# Reading a Minibinder Interface, One Mutant at a Time

The target is a GGDEF domain-containing protein from Phascolarctobacterium; domains of this family are best known for making the bacterial signal molecule cyclic di-GMP. The sequence used here may be a single domain of the full protein.

Target sequence: MELSADIQREIQQQFKNSYAQLLADITRIYEQGAMRDALTGLYNKQAFERDSTTNHFGFVGILFADINALKYTNDHFGHSAGDKLIKDFAAKLKETFISPIYNCYHISGDEFIVAGFDIRIHEFLGRVLSFHKSLWNKDNPPLAALGYSACVFSDIAEITEYAEKAMYEDKQKFYDNFPQMRRQ

The site combines three kinds of surface. One helix offers the oily residues I121, L125 and L129 beside the polar H122, H132 and K133. A strand running from L146 to V152 has exposed backbone and the ring of Y148. Further helices bring Y162 and a charged patch of E158, E169, D170 and K173, while W136 and F153 stand out in loops.

The binder is a 71-residue minibinder whose first helix lies against the target's oily helix and whose second strand pairs with the target strand.

Starting binder: MTRRTFESIDDAVAAVRDDVDAALDELERERRKHPDERVELIIEMPISPRPDGGSPTVDIDIQIRRRRRRR

Folding the sequences together gives this model.
Amino acid sequence: MELSADIQREIQQQFKNSYAQLLADITRIYEQGAMRDALTGLYNKQAFERDSTTNHFGFVGILFADINALKYTNDHFGHSAGDKLIKDFAAKLKETFISPIYNCYHISGDEFIVAGFDIRIHEFLGRVLSFHKSLWNKDNPPLAALGYSACVFSDIAEITEYAEKAMYEDKQKFYDNFPQMRRQ
Amino acid sequence: MTRRTFESIDDAVAAVRDDVDAALDELERERRKHPDERVELIIEMPISPRPDGGSPTVDIDIQIRRRRRRR
Repeated sequence: MELSADIQREIQQQFKNSYAQLLADITRIYEQGAMRDALTGLYNKQAFERDSTTNHFGFVGILFADINALKYTNDHFGHSAGDKLIKDFAAKLKETFISPIYNCYHISGDEFIVAGFDIRIHEFLGRVLSFHKSLWNKDNPPLAALGYSACVFSDIAEITEYAEKAMYEDKQKFYDNFPQMRRQ
Repeated sequence: MTRRTFESIDDAVAAVRDDVDAALDELERERRKHPDERVELIIEMPISPRPDGGSPTVDIDIQIRRRRRRR
């Protein structure tokens, strides 16, 4: 059976399309690995920088978090204990701020961000307040210091700075209540 | 600017919906009045932990700002 020129062109086009799709899939897999934090499996700082520069037309909510007493834990119980604390906090964030509605980021050592892009402000506010309340356990110090902000039609970099500033104020109050955990 | 302080997270959760709803309504009114401007809503929520480890106080600061549109 002889193939027509039209059929030969169609076969070549289908092969070209399949190859282009394979290259796109390989690129996507590589980029996904480059955007993940190896310790926690959360997104990393580079992923947050990418997501912050994408245009957003709805509600944006930012939670900035810093694990209390991570250096104290490392110094008194070893780096494996500190890594477990980081992993446990990351797991709490994922359980509370479920993908794809929220993205959770491990920015550096003890710093985390949760972002809700194009999400209802009431949902964000209720969730971050409830999460903050859940950290108040009468038997244990709060696991992390938190700061949060939200906006409609505003600069993500600006509201992220507001959230970070609020987090440092919350962290200062943690050390006022637990001075034995201050850095030496 | 609208600022309210709550004595606990529970009080803030109970009240925040109405405060945010009112702010969203005002945002929409301001956007209609000023179609050539960027009208923004910003919410900040400072938290003040209590010395006794109880529920923190929560401030909710809501601002509506007008700015010239960017290209």

Both the structures and the verdicts on binding are computed, not measured. Each mutant is compared with the current lead, which at first is the starting binder.

## 1. L41→H + R65→E

Problem: L41 sits in the binder's strand 2 and R65 in strand 3. Suppose L41→H + R65→E were present. Would this binder become a poorer binder of the target?

Solution: Yes, a much poorer one, by prediction. In the lead, L41 packs on the target's V152 and pairs with it backbone to backbone, while R65 forms a salt bridge with E158. The mutant has no reliably modelled placement, so its new contacts cannot be read. One likely factor is charge: R65→E swaps a partner for the acidic E158 for another acid. The lead is unchanged.

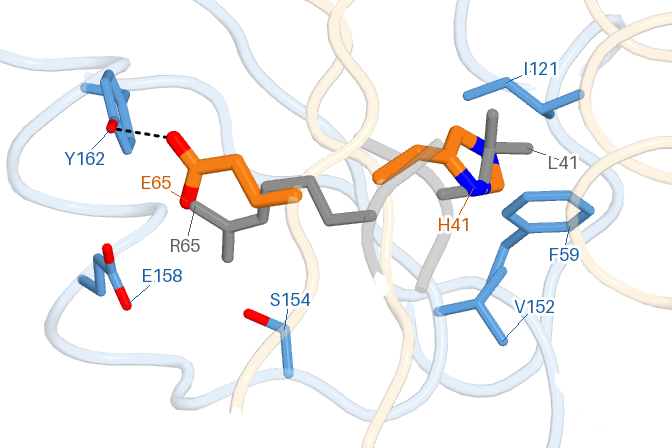
Close-up of L41→H and R65→E, with the old side chains in gray, the new ones in orange, and target residues including V152 and E158 in blue. Here and below, any dashes link polar atoms that lie close in one sampled model; the text follows the consensus of the predictions, so the two can differ.

## 2. V13→H + R31→L + V39→L + E40→L

Problem: V13 and R31 belong to helix 1, V39 and E40 to strand 2. Is this set of replacements deleterious to binding of the target?

Solution: Yes, deleterious according to the prediction. In the lead, V13 packs on L129, R31 on F153, and E40 on F153 and S154, while V39 only grazes F153. Again the model gives no dependable pose. V13→H puts a more polar side chain where an oily one met L129, which may contribute, but the four replacements cannot be separated. None is kept.

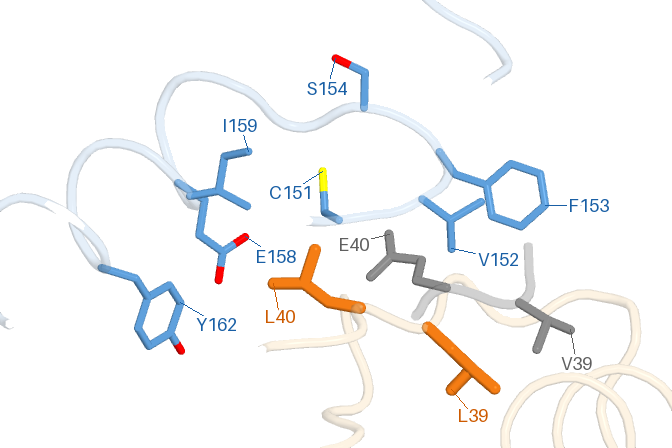
Close-up of V39→L and E40→L, with target residues including F153, S154 and Y162.

## 3. I9→H + L27→W + P46→Q + Q63→R

Problem: I9 and L27 lie on helix 1, P46 on strand 2 and Q63 on strand 3. Could these replacements cost the binder some of its grip on the target?

Solution: No, the predicted grip tightens. H9 still packs on L129 and K133, as I9 did, and its side chain adds an H-bond to the backbone of L129. W27 stays on V152 and F153. Positions 46 and 63 had no steady contact before; now Q46 packs on E169 and D170, and R63 on Y162. The added contacts plausibly help, though no single replacement can claim the gain. All four join the current lead.

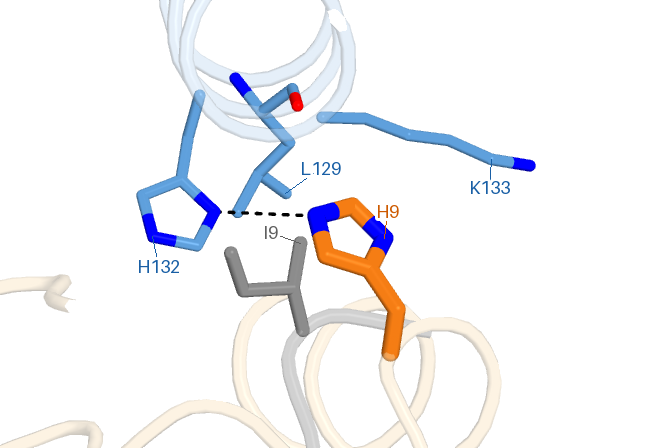
Close-up of I9→H beside target residues L129, H132 and K133.

## 4. A23→G + G54→R

Problem: A23 is on helix 1, and G54 is in the loop between strands 2 and 3. Is it correct to say that the A23→G + G54→R mutant outperforms the current lead in binding the target?

Solution: Correct; it is predicted to outperform the lead. The local contacts do little to explain why. Position 23 touches nothing steadily before or after, and R54 merely brushes W136 and K138, where G54 brushed W136 alone. Elsewhere P51 gains packing on N177, but L41 loses its packing on V152. The cause remains open. Both replacements are carried forward.

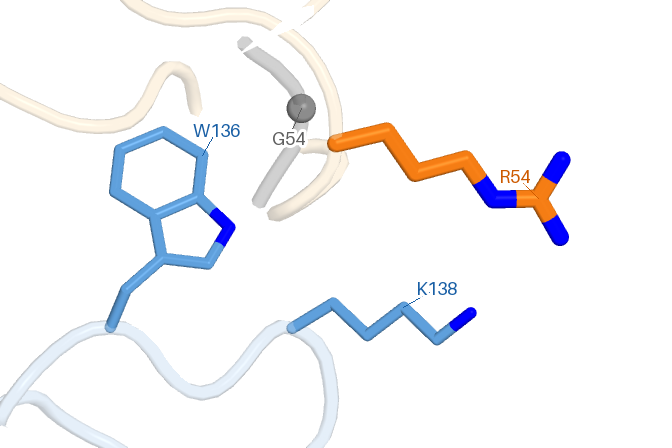
Close-up of G54→R near target residues W136 and K138.

## 5. D21→M + P51→K + R54→K + R67→Q

Problem: D21 is on helix 1, P51 and R54 are in the loop, and R67 is on strand 3. Rate this set as a modification to the binder's binding.

Solution: Harmful, most likely, on the computed evidence. D21 gives up an H-bond to H122, and M21 finds no steady contact in its place. R67 likewise gives up a salt bridge with E158, and Q67 makes no steady contact. K51 only skims N177, which P51 packed on, and K54 still touches W136 lightly. The lost polar partners at H122 and E158 are the likeliest reason, though the replacements came together. The lead stays as it was.

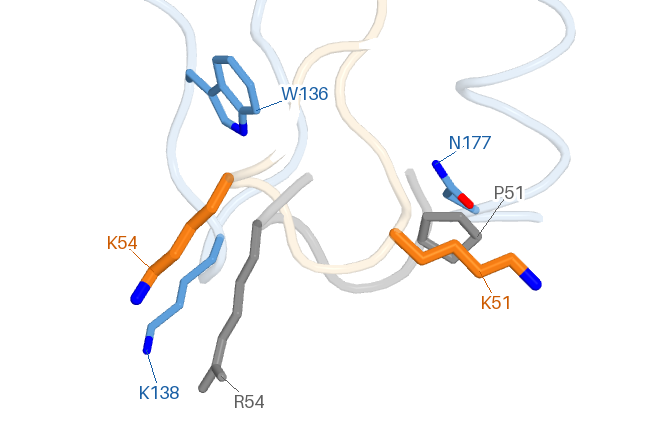
Close-up of P51→K and R54→K near target residues W136, K138 and N177.

## 6. P56→V

Problem: P56 opens strand 3, close to the loop. Suppose P56→V were present. Would this binder become a poorer binder of the target?

Solution: No, a better one, by prediction. Both the old proline and the new valine pack on W136, so the direct contact hardly explains the gain. Elsewhere, R17 now packs on H122 and I43 on Y148, while H9 no longer packs on W136. This replacement came alone, so the predicted improvement belongs to it, even if its mechanism is unclear. V56 enters the current lead.

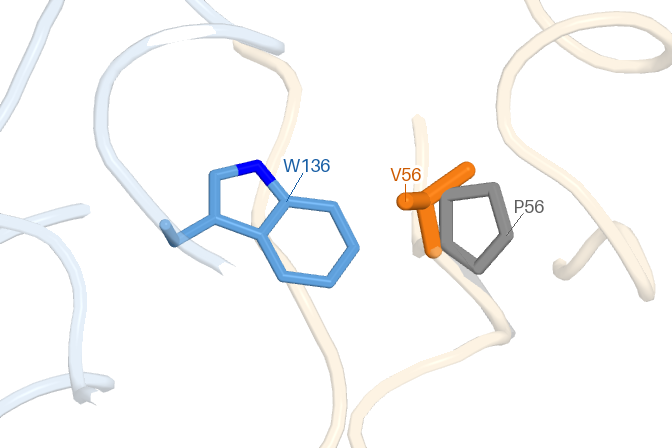
Close-up of P56→V against target residue W136.

## 7. V13→F

Problem: V13 returns, on helix 1, this time with a large aromatic replacement. Is V13→F deleterious to binding of the target?

Solution: No, it is neutral as far as the prediction can tell. V13 packs on L129; F13 does too, and also reaches V128. Meanwhile H9 loses its H-bond to the backbone of L129 and its packing on L129 and K133, picking up H132 and W136 instead. The larger ring's extra contact may be offset by that rearrangement. Without an advantage, F13 is not adopted.

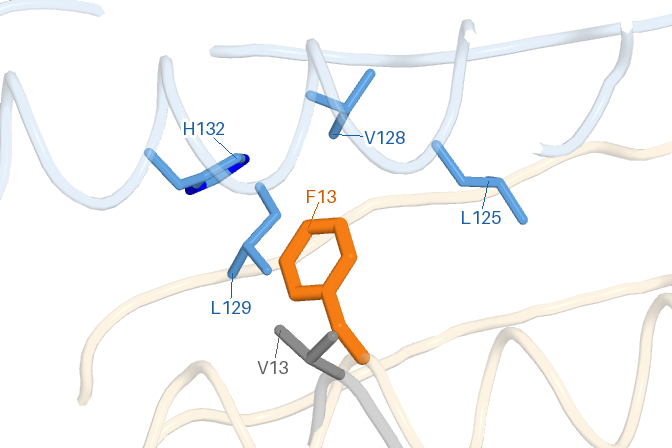
Close-up of V13→F among target residues L125, V128, L129 and H132.

## 8. V16→A + E40→M + L41→V + P49→Q

Problem: V16 is on helix 1, and the other three positions are on strand 2. Could these replacements cost the binder some of its grip on the target?

Solution: Yes, the predicted grip loosens. A16 only grazes L125, which V16 packed on. M40 keeps F153 but drops S154. V41 preserves the backbone pairing and packing with V152 and adds F59. Q49 stays on W136, loses P142 and gains a side-chain H-bond to the backbone of N137. The smaller side chain at position 16 may cost useful oily contact, but nothing isolates it. The lead stands.

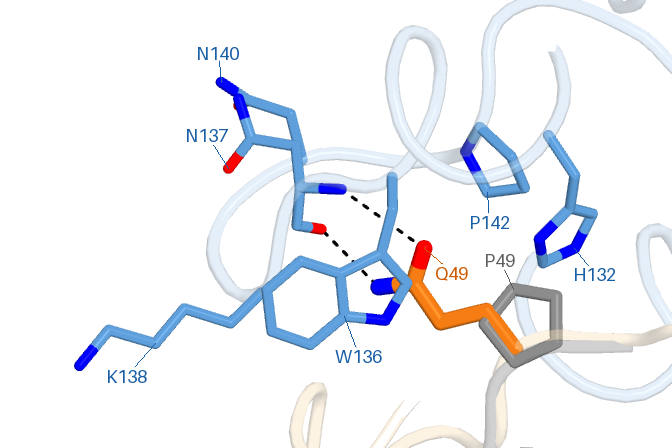
Close-up of P49→Q near target residues W136, N137 and P142.

## 9. R17→G + D59→E

Problem: R17 is on helix 1 and D59 on strand 3. Is it correct to say that the R17→G + D59→E mutant outperforms the current lead in binding the target?

Solution: Incorrect; it is predicted to underperform. E59 keeps the salt bridge that D59 makes with K173. G17, however, barely reaches H122, which R17 packs on, and D10 loses its salt bridge with K133. Glycine has no side chain to replace arginine's contact, so position 17 is the more likely weak point, though the pair was never split. Neither replacement is kept.

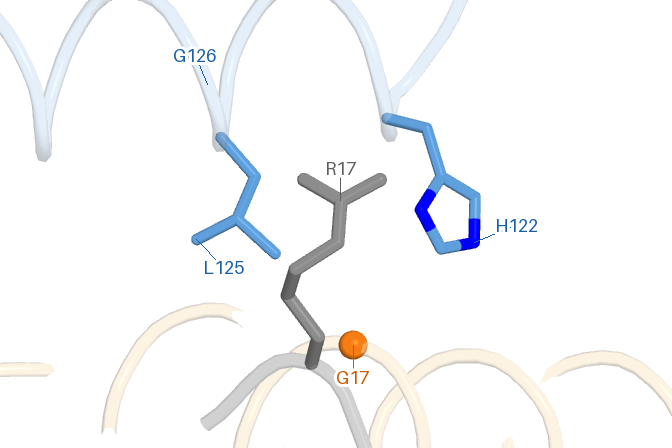
Close-up of R17→G near target residues H122, L125 and G126.

## 10. G53→A

Problem: G53 is in the loop, next to R54, and alanine adds just one methyl group. Rate G53→A as a modification to the binder's binding.

Solution: Harmful, most likely, and by a wide margin in the prediction. Locally the contacts seem to improve: G53 only brushes W136, N137 and K138, whereas A53 packs on K138 and its backbone H-bonds to W136. Farther away, H9 loses L129 entirely and I43 loses Y148. Those losses may matter, but the contacts do not fully account for so large a drop. G53 stays.

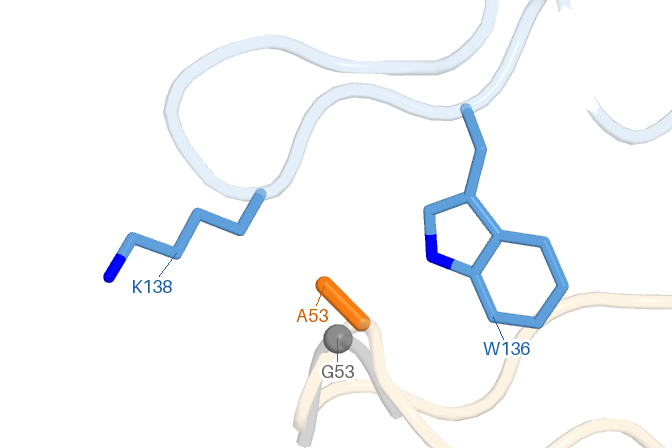
Close-up of G53→A near target residues W136 and K138.

## 11. D10→W + D21→N + L41→H + Q46→N

Problem: D10 and D21 are on helix 1, L41 and Q46 on strand 2. Suppose all four replacements were present. Would this binder become a poorer binder of the target?

Solution: Yes, a far poorer one, by prediction. The lead uses D10 for a salt bridge with K133, D21 for an H-bond to H122, and L41 for packing and backbone pairing with V152. Q46 packs on A166 and E169, and its side chain H-bonds to the backbone of D170. The mutant's pose is too uncertain to show what survives. Losing the negative charge opposite K133 is one plausible cost among several. Nothing carries forward.

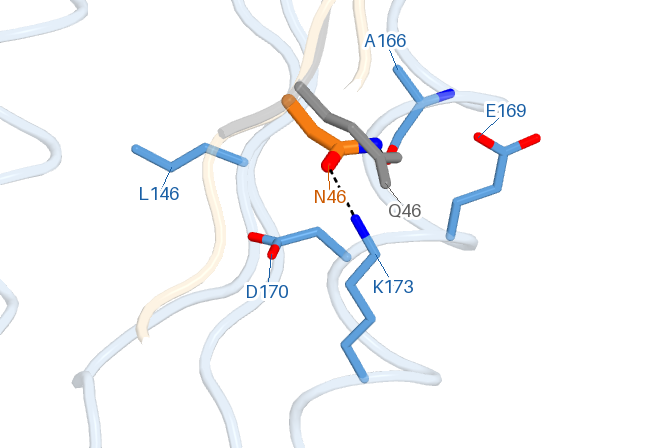
Close-up of Q46→N near target residues A166, E169 and D170.

## 12. R3→F + I42→N + I47→L + D59→E

Problem: R3 is on strand 1, I42 and I47 on strand 2, and D59 on strand 3. Is this set of replacements deleterious to binding of the target?

Solution: Yes, strongly deleterious in the prediction. R3 sits near the like-charged K173, yet F3 finds no steady contact. I42 packs on S154 and Y162; N42 keeps only an H-bond to S154. L47 preserves everything I47 does with L129 and H132. E59 keeps its salt bridge with K173 but also lies near the like-charged E169. Lost oily packing on Y162 may contribute, and H9 also lets go of L129. The lead is unchanged.

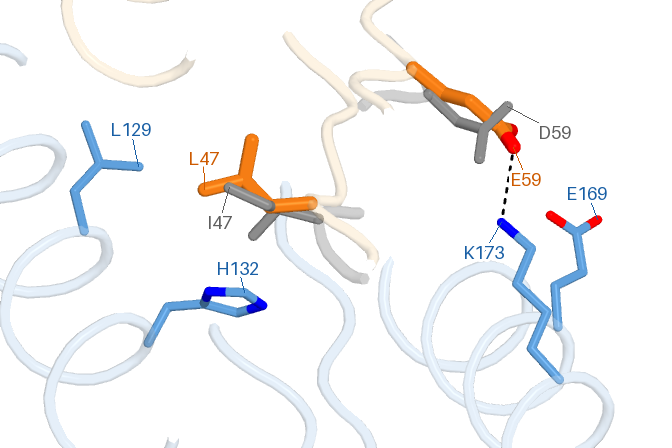
Close-up of I47→L and D59→E near target residues L129, H132, E169 and K173.

## 13. W27→F + M45→W + I47→Q + R63→F

Problem: W27 is on helix 1, M45 and I47 are on strand 2, and R63 is on strand 3. Could these replacements cost the binder some of its grip on the target?

Solution: Yes, the grip loosens, according to the model. F27 still packs on V152 and F153. W45 reaches more residues than M45, adding F124, V128 and S149 to L125 and Y148, but the backbone pairing with Y148 is gone. Q47 stays on L129 and H132, trading its backbone H-bond to H132 for a side-chain one to the backbone of L129. F63 loses R63's faint touch on Y162. The broken strand pairing may outweigh the wider packing. The lead holds.

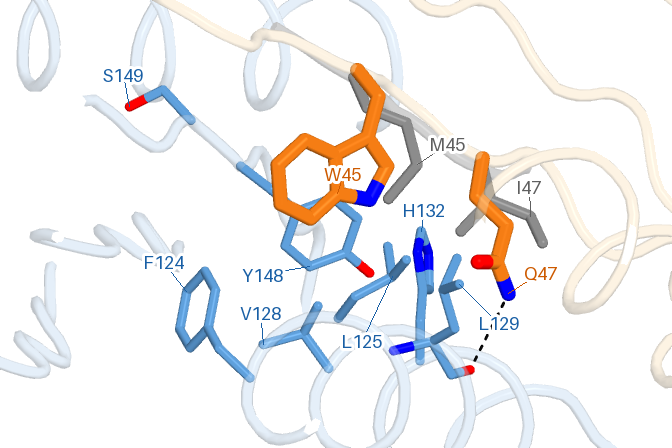
Close-up of M45→W and I47→Q near target residues L125, L129, H132 and Y148.

## 14. R38→M

Problem: R38 is at the start of strand 2, and the replacement removes its charge. Is it correct to say that the R38→M mutant outperforms the current lead in binding the target?

Solution: Incorrect; predicted performance is on par. R38 and M38 both pack on F153, which fits a contact that does not depend on charge. The one change elsewhere is that R65 loses an H-bond to S154. R38 remains in the lead.

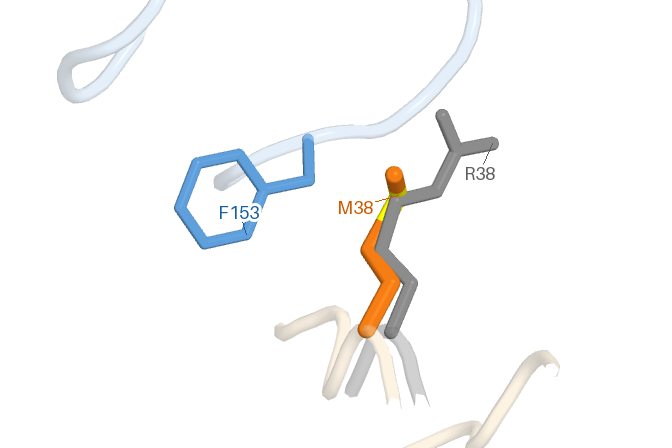
Close-up of R38→M against target residue F153.

## 15. R17→H + V20→Q + E40→W + Q46→F

Problem: R17 and V20 are on helix 1, E40 and Q46 on strand 2. Rate this set as a modification to the binder's binding.

Solution: Harmful, most likely, with a large predicted loss. H17 leaves H122 and just skims L129. Q20 keeps L125 and H-bonds to Y148 but gives up I121 and H122. W40 trades F153 and S154 for C151 and I159. F46 packs on D170 and K173, without Q46's H-bond to the backbone of D170. The whole binder also shifts on the target, perhaps because the bulky aromatics do not fit the original arrangement. None is adopted.

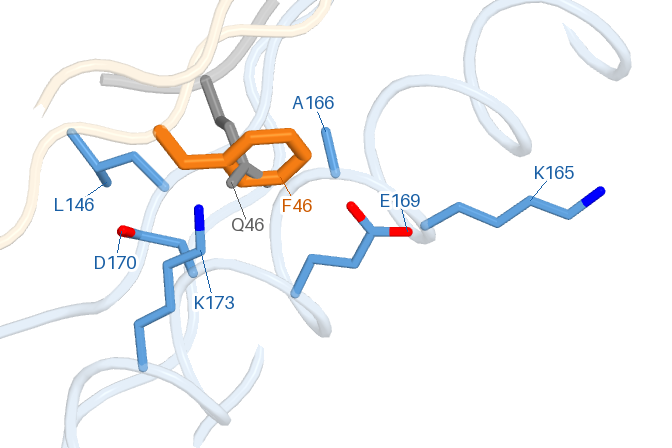
Close-up of Q46→F near target residues A166, E169, D170 and K173.

## 16. M45→R

Problem: M45 is mid-strand 2, and here it is replaced alone, by a long, charged side chain. Suppose M45→R were present. Would this binder become a poorer binder of the target?

Solution: Yes, a far poorer one, by prediction. M45 packs on L125 and Y148 and pairs with Y148 through its backbone. With R45, no trustworthy pose emerges. A positive charge is poorly suited to the oily surface around L125, which is the likely reason. M45 stays.

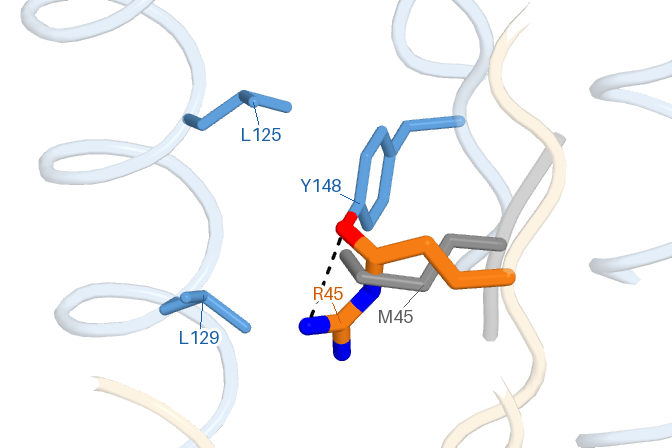
Close-up of M45→R near target residues L125, L129 and Y148.

## The overall best

The best design is the lead established by P56→V. It carries I9→H, L27→W, P46→Q, Q63→R, A23→G, G54→R and P56→V, and is predicted to bind far better than the starting binder.

Final binder: MTRRTFESHDDAVAAVRDDVDAGLDEWERERRKHPDERVELIIEMQISPRPDGRSVTVDIDIRIRRRRRRR

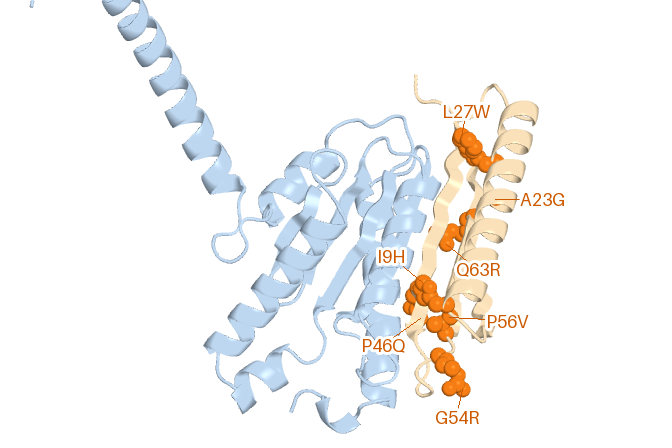
The whole final complex, with the target in pale blue, the binder in pale orange, and side chains that differ from the start shown as orange spheres.

## What this target wants from a binder

The predictions favor a helix with an oily stripe and polar flanks. V13, V16, V20 and L24 cover I121, L125 and L129; position 13 tolerates phenylalanine, so moderate size changes can pass there. Around the stripe, H9 serves L129 and H132, D10 pairs with K133, and R17 and D21 meet H122. Every mutant that altered D10, R17 or D21 fared worse, but always alongside other replacements, so these preferences are probable rather than proven.

They also favor a strand that keeps its backbone pairing with Y148, A150 and V152 while presenting oily side chains. M45 is the clearest case: arginine alone brings a large predicted loss, and tryptophan appears in a weaker mutant. L41 and I42 look best left oily, though they were tested only in company. Position 38 accepts arginine or methionine against F153.

At the edges, charge should complement the target: basic R65 toward E158, acidic D59 toward K173, and a polar Q46 beside D170. Near W136, valine at position 56 is favored over proline, and G53 is best left as glycine, even though its contacts do not fully show why. Above all, avoid charge against the L125 surface, acids facing E158, and judging a replacement by its number of new contacts alone.